# Designing a minibinder against a MarR family regulator

The target is a MarR family winged helix-turn-helix transcriptional regulator from Paraglaciecola sp.: MDTPFINSPLYNKYIVNPVEHVHIHMLYSAKHLESGMTDIYKRLETCACFRMRAASRKLTRDYDEVLKPAGIKITQFTVLAIISGTKPHSISSMASSLSMERTSLVRTLSLLEKKELIKLGIEGYRREREISLTPKGEAIFLEAVPLWEKAQSNFEEQLGAGVWQTLWKHIAKLARGKSGLVKV

The starting design is a 72-residue minibinder: GEAKREELEEILKILRRGLRYAREQYRALRRKLRGVPSGSAEAAFLRRKARRTRRYIRVIRKVIRRVEASLQ

Backbone model:
Amino acid sequence: MDTPFINSPLYNKYIVNPVEHVHIHMLYSAKHLESGMTDIYKRLETCACFRMRAASRKLTRDYDEVLKPAGIKITQFTVLAIISGTKPHSISSMASSLSMERTSLVRTLSLLEKKELIKLGIEGYRREREISLTPKGEAIFLEAVPLWEKAQSNFEEQLGAGVWQTLWKHIAKLARGKSGLVKV
Amino acid sequence: GEAKREELEEILKILRRGLRYAREQYRALRRKLRGVPSGSAEAAFLRRKARRTRRYIRVIRKVIRRVEASLQ
Repeated sequence: MDTPFINSPLYNKYIVNPVEHVHIHMLYSAKHLESGMTDIYKRLETCACFRMRAASRKLTRDYDEVLKPAGIKITQFTVLAIISGTKPHSISSMASSLSMERTSLVRTLSLLEKKELIKLGIEGYRREREISLTPKGEAIFLEAVPLWEKAQSNFEEQLGAGVWQTLWKHIAKLARGKSGLVKV
Repeated sequence: GEAKREELEEILKILRRGLRYAREQYRALRRKLRGVPSGSAEAAFLRRKARRTRRYIRVIRKVIRRVEASLQ
């Protein structure tokens, strides 16, 4: 039968009333949906959102583990790096650069300030404020650099020589919000 | 004063840990290079990483010397 069960008259008769037909639906969907749904399940294996989220969670755990000796997590390291490299004057612009929600960035900055790794100036006109590393924050950032390089090397080895070099530009393009990958 | 000296000594300890990690990483990269063909793409990537690590070691040593000078 070339018609999927979901579109058949039997589906409407037995499944639309779930209280009375839940048992029949479960038995039918386990057996008879398999043949018509195989191509859909194969396509779902390539879901970009699922695969990227799974990879991101694994990478975060791996980098956090390698960074443990410096006492900071990968998100904290990234924030210290941006502060060191750009000397930001706005939390909003910093959140945009990091592709972070503003509230998440504020929580991270608060933790770093509590650890005395950064200094937050008084919020001025138009919500400008100085954001800088303390001497301890600079030292922690520098201590963490070789640890980060180790985590990066482990990741690059997992993909194979040269693979990340060609792939990262495509990923970065997605994160900037300009879509060269979506046809409209 | 005494509080300032204690802060600088803590900073120096942190920086010296970073230097130790970088030296360990450099040695590991040199060991991996011996295990791969010298003309391979992997060898090229490992050499680039080793050069970056050596530059980082020079930078962190310079920072350490500045902190040590402040402690005398």

The site is a largely helical stretch of the target, from Pro135 to Gln165. Nonpolar residues such as Ala139, Leu142 and Pro146 lie among charged ones such as Lys136, Glu143 and Glu157, and the binder meets them with two helices. All structures and binding effects here are computed, not measured.

## Step 1: I14H and R17E

What do I14H and R17E do to the strength of the complex?

Prediction: They weaken it greatly.

In the binder's first helix, Ile14 packs against target Ala139, Ile140 and Glu143, while Arg17 forms a salt bridge with Glu143. The variant has no reliable pose. A polar ring replaces a greasy side chain, and an acid now faces an acid; either could be responsible.

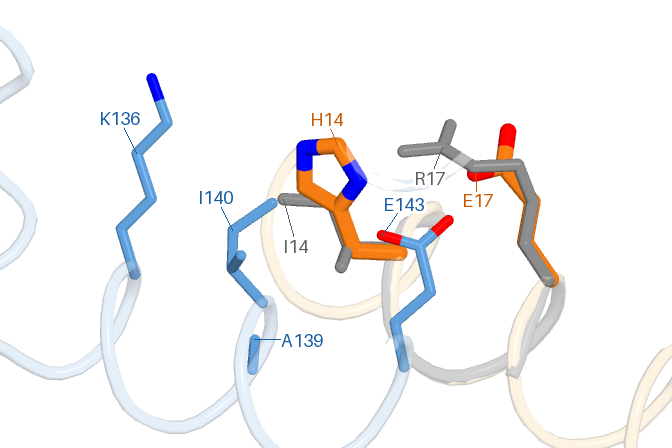
I14H and R17E laid onto the earlier pose near Lys136, Ala139, Ile140 and Glu143, with old side chains gray, new ones orange and target residues blue. Each close-up shows one of several predicted models, with close polar atoms joined by dashes; only those that persist from model to model count as bonds in the text.

## Step 2: I14V and K32Y

Do I14V and K32Y leave the target bound more firmly than the best design so far does?

Prediction: No, far less firmly.

Valine shortens the binder's reach toward target Ala139 and Ile140. Farther along the first helix, tyrosine removes the charge that pairs Lys32 with target Glu157. No dependable pose emerges, and the two effects cannot be separated.

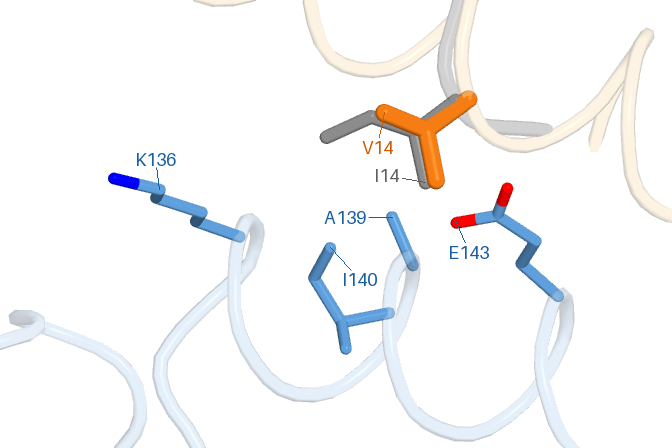
I14V beside target Lys136, Ala139, Ile140 and Glu143.

## Step 3: L15F

Does L15F reduce the binder's affinity for the target?

Prediction: Yes, sharply.

Binder Leu15 rests on target Ala139 and Leu142. Phenylalanine is also hydrophobic, yet the variant finds no convincing placement. Its broad, rigid ring probably does not fit where leucine does.

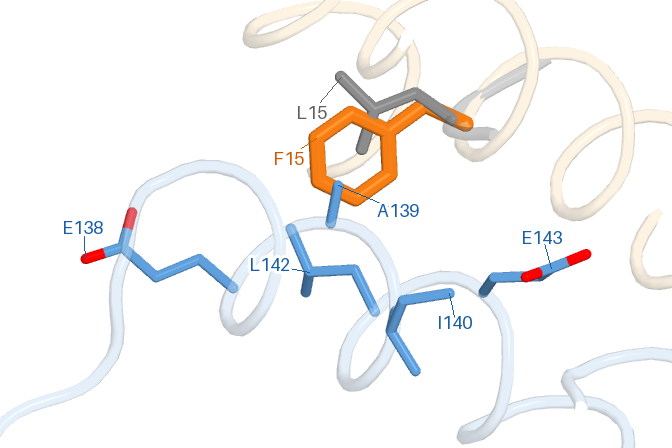
L15F laid onto the earlier pose near target Ala139 and Leu142.

## Step 4: I14L and Y21W

Does the binder bind better with I14L and Y21W?

Prediction: No, much worse.

Leucine shifts the branch point at position 14, and tryptophan enlarges the first-helix ring that lies against target Glu143, Pro146 and Leu147. The pose becomes uncertain. Both mutations look conservative, but either may spoil a close fit.

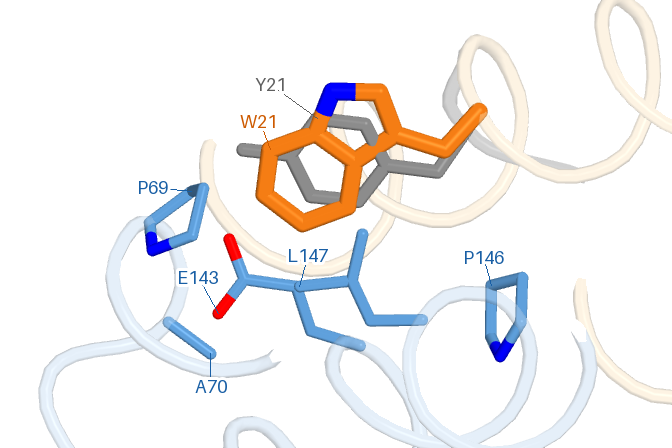
Y21W near target Pro69, Glu143, Pro146 and Leu147.

## Step 5: A41E

Is binding diminished in the A41E variant?

Prediction: No, it is about the same.

Neither alanine nor glutamate at this second-helix position makes lasting contact with the target, so the new charge probably faces solvent.

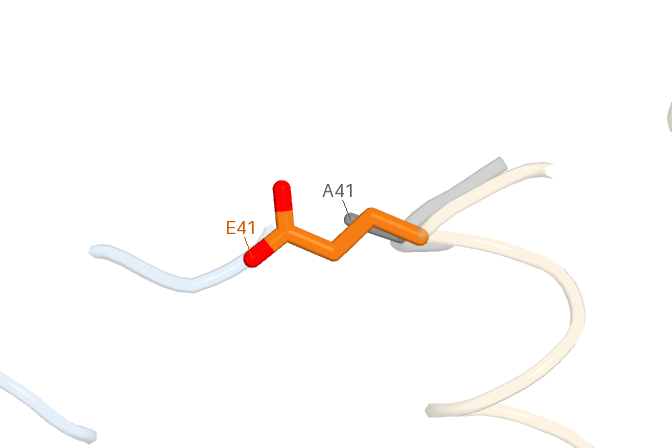
A41E, with no target residue close enough to draw.

## Step 6: Q25S

What does Q25S do to the strength of the complex?

Prediction: Nothing notable.

Gln25, in the binder's first helix, only grazes target Pro146, Glu149, Lys150 and Ser153. The shorter serine makes no steady contact, suggesting that those light touches contribute little.

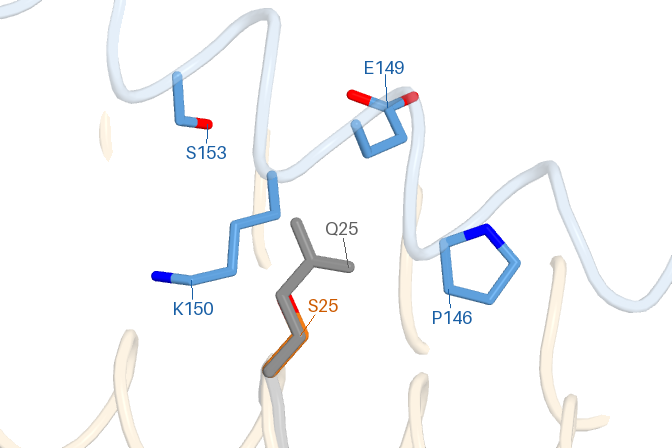
Q25S near target Pro146, Glu149, Lys150 and Ser153.

## Step 7: I14L and Q25E

Is the target held more firmly with I14L and Q25E?

Prediction: No, much less firmly.

Binder Leu14 keeps target Ala139 and Ile140 but loses Glu143, and binder Glu10 loses its salt bridge to Lys136. Glu25 now leans on target Lys150, and binder Phe45 on Glu156, apparently without compensating. Every variant altering Ile14 fares badly, which casts suspicion on I14L, though each carries a second mutation.

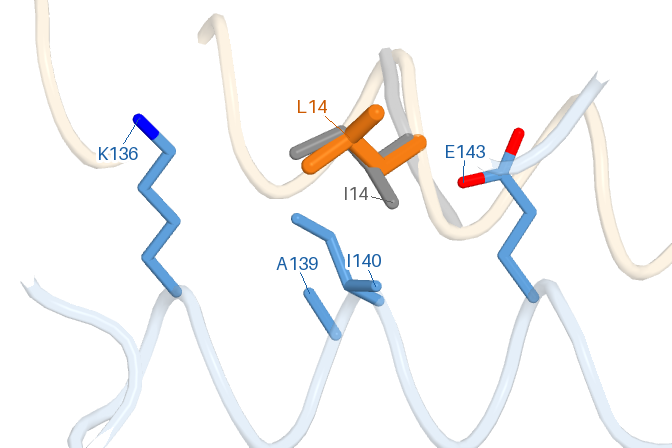
I14L beside target Lys136, Ala139, Ile140 and Glu143.

## Step 8: R17V

Does R17V lower affinity for the target?

Prediction: Yes, by a wide margin.

Binder Arg17 both packs against target Glu143 and pairs with its charge. Valine is short and neutral, and the variant has no trustworthy pose. Losing this arginine is costly by itself, so it could also account for step 1.

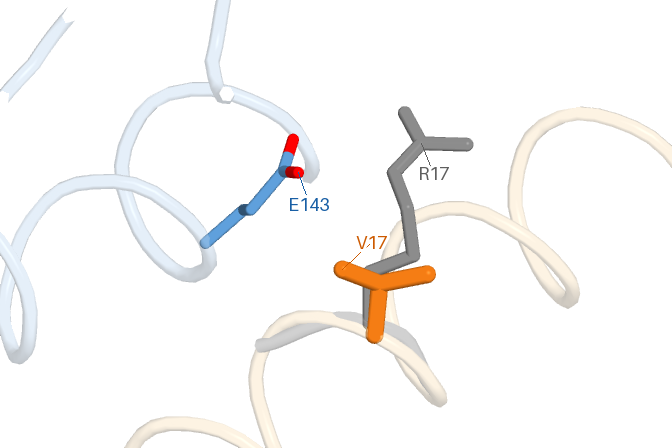
R17V opposite target Glu143.

## Step 9: G18T and Y56V

Does the binder bind better with G18T and Y56V?

Prediction: No, far worse.

Gly18 in the first helix just brushes target Glu143 and Pro146. Tyr56 in the second covers Leu142, Val145 and Pro146 and hydrogen-bonds to the Leu142 backbone. The variant's placement is unresolved: threonine may crowd the interface, valine may leave a gap, or both.

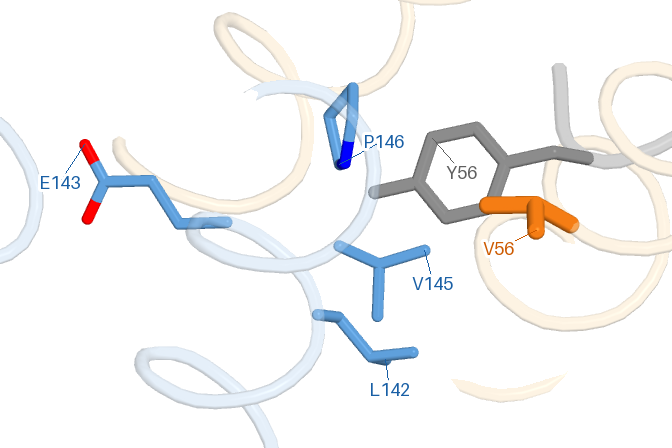
Y56V near target Leu142, Glu143, Val145 and Pro146.

## Step 10: V63K

Is binding diminished in the V63K variant?

Prediction: No, it is enhanced.

Val63, in the binder's second helix, touches target Leu142. Lysine keeps that contact and adds a salt bridge to Glu138, the likely source of the gain. Its hydrocarbon stem and charged tip suit a place where a greasy patch borders an acid. Binder Glu10 and Gln25 also settle against target Lys136 and Lys150, respectively. V63K is carried forward.

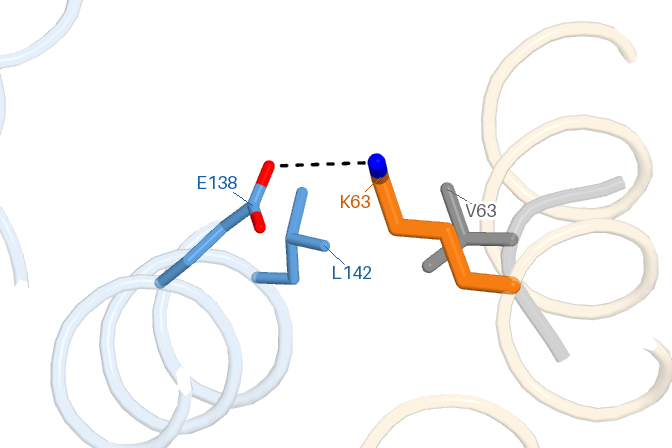
V63K beside target Glu138 and Leu142.

## Step 11: L15E and K63N

What do L15E and K63N do to the strength of the complex?

Prediction: They weaken it severely.

Glutamate brings charge to the binder's nonpolar contact with target Ala139 and Leu142, while asparagine cannot form the salt bridge to Glu138. No reliable pose remains, and both mutations are plausible causes.

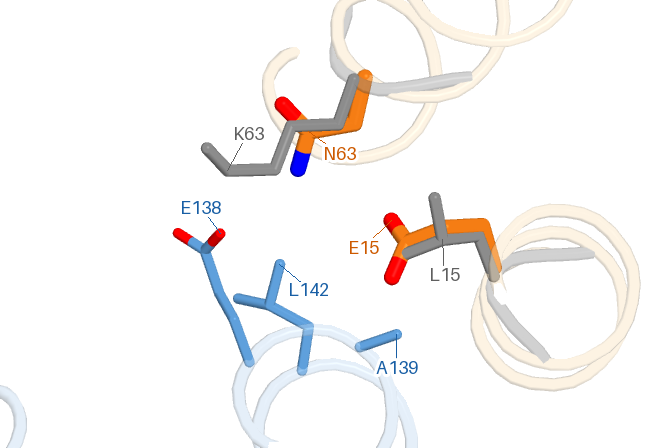
L15E and K63N laid onto the earlier pose near target Glu138, Ala139 and Leu142.

## Step 12: R20K

Does R20K leave the target bound more firmly than the best design so far does?

Prediction: No, about as firmly.

This first-helix position stays positive and stays clear of the target. Elsewhere, binder Arg52 loses its salt bridge to target Glu149 at little apparent cost, so that pair may be dispensable.

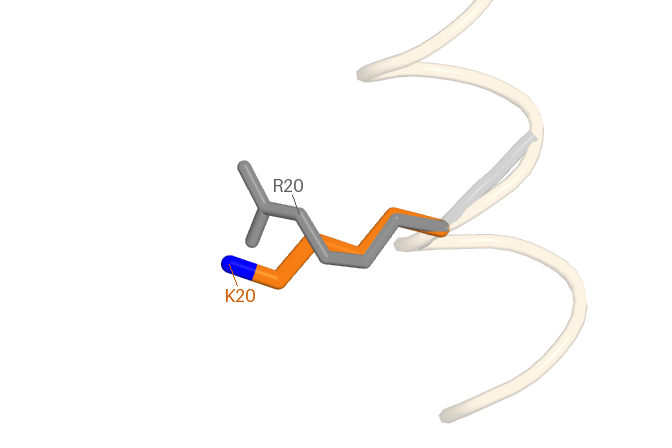
R20K, with no target residue near enough to show.

## Step 13: Q25N and A41L

Do Q25N and A41L reduce the binder's affinity?

Prediction: No, they raise it.

Binder Asn25 trades glutamine's contact with target Lys150 for a hydrogen bond to the Pro146 backbone. Leu41 reaches Ala161 in a target loop, offering nonpolar contact that neither alanine nor glutamate makes. Binder Phe45 gains contact with Gly162, while Glu10 stops packing on Lys136 and Tyr21 on Pro69. Either mutation could supply the gain, and both are kept.

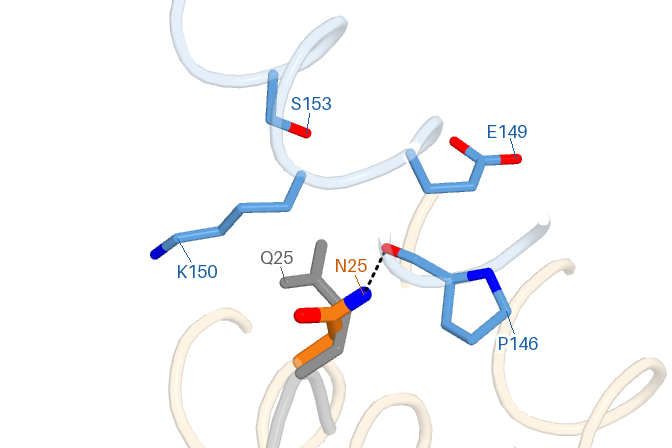
Q25N near target Pro146, Glu149, Lys150 and Ser153.

## Step 14: E42A

Does the binder bind better with E42A?

Prediction: No, about the same.

Glutamate and alanine alike only skim target Ala161 from the second helix, so the charge seems unimportant. Binder Ile11 slips off target Lys136 without notable effect.

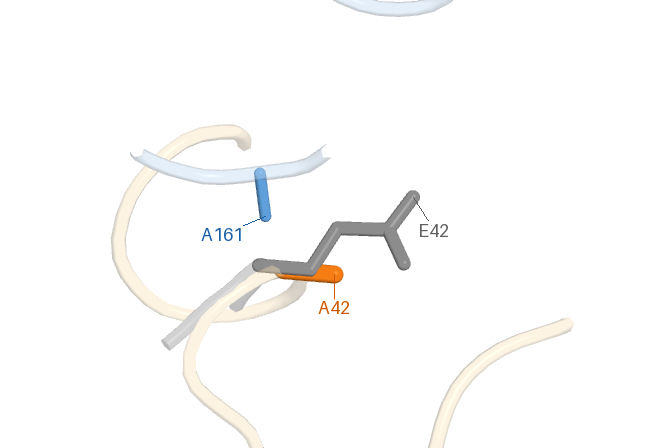
E42A beside target Ala161.

## Step 15: A50I and Y56F

Is binding diminished with A50I and Y56F?

Prediction: No, it improves.

Binder Phe56 still covers target Leu142, Val145 and Pro146 but gives up tyrosine's hydrogen bond, and Ile11 loses contact with Lys136. Position 50, also in the second helix, has no steady target contact before or after. The contacts do not explain the gain or assign it to either mutation, but they suggest the hydroxyl is expendable. Both mutations are carried forward.

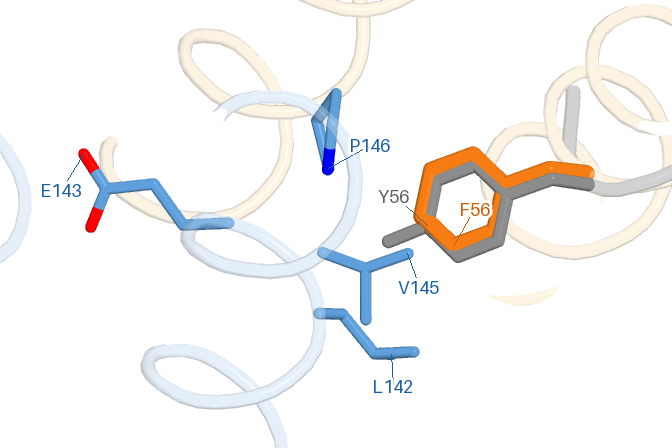
Y56F against target Leu142, Glu143, Val145 and Pro146.

## Step 16: A22E and F56E

What do A22E and F56E do to the strength of the complex?

Prediction: They weaken it greatly.

Binder Ala22, from the first helix, and Phe56 both meet target Pro146, with the ring also covering Leu142 and Val145. The variant has no credible pose. Burying an acid on this nonpolar patch is probably costly, though neither mutation is tested alone.

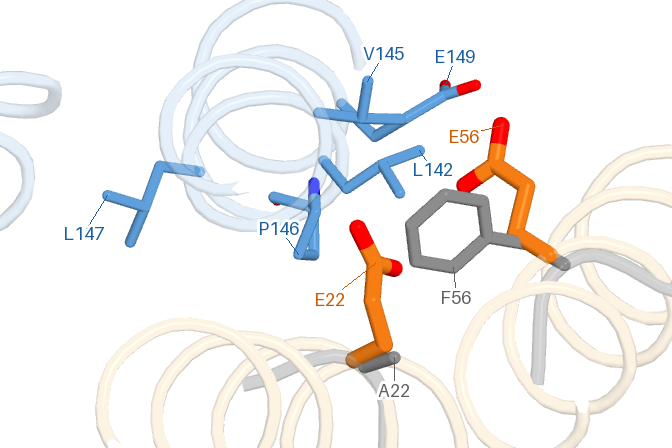
F56E and A22E laid onto the earlier pose near target Leu142, Val145, Pro146, Leu147 and Glu149.

## What this target wants from a binder

The best design overall comes from step 15 and carries Q25N, A41L, A50I, Y56F and V63K: GEAKREELEEILKILRRGLRYARENYRALRRKLRGVPSGSLEAAFLRRKIRRTRRFIRVIRKKIRRVEASLQ

Its modelled interface is confident, and it is predicted to bind far better than the start.

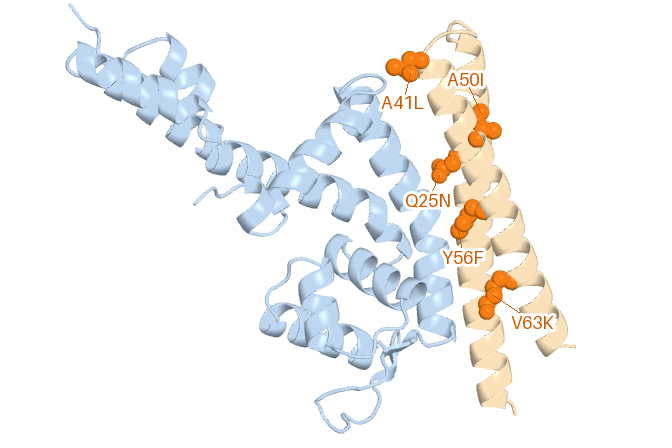
The final complex, with the target pale blue, the binder pale orange and side chains differing from the start as orange spheres.

The predictions favor a closely fitted nonpolar core. Binder Ile14 and Leu15 cover target Ala139, Ile140 and Leu142, while Tyr21, Ala22 and an aromatic ring at 56 surround target Pro146. In the final model, binder Ile60 packs on Leu142, where Lys63 no longer does.

Around that core, they favor long, positive side chains facing the target's acids. The evidence is clearest for binder Arg17 with Glu143 and Lys63 with Glu138; Lys32 with Glu157 and Lys49 with Glu156 follow the same pattern. As a pair, they also favor binder Asn25 at the Pro146 backbone and Leu41 joining Phe45 on the Ala161 loop.

The predictions argue against a bulky ring at binder position 15 and against losing Arg17. Less directly, since those mutations come in pairs, they discourage reshaping Ile14 or Tyr21, crowding Gly18, shrinking residue 56 or placing acids in the core. Peripheral positions 20 and 42 tolerate the substitutions tried, but gain nothing from them.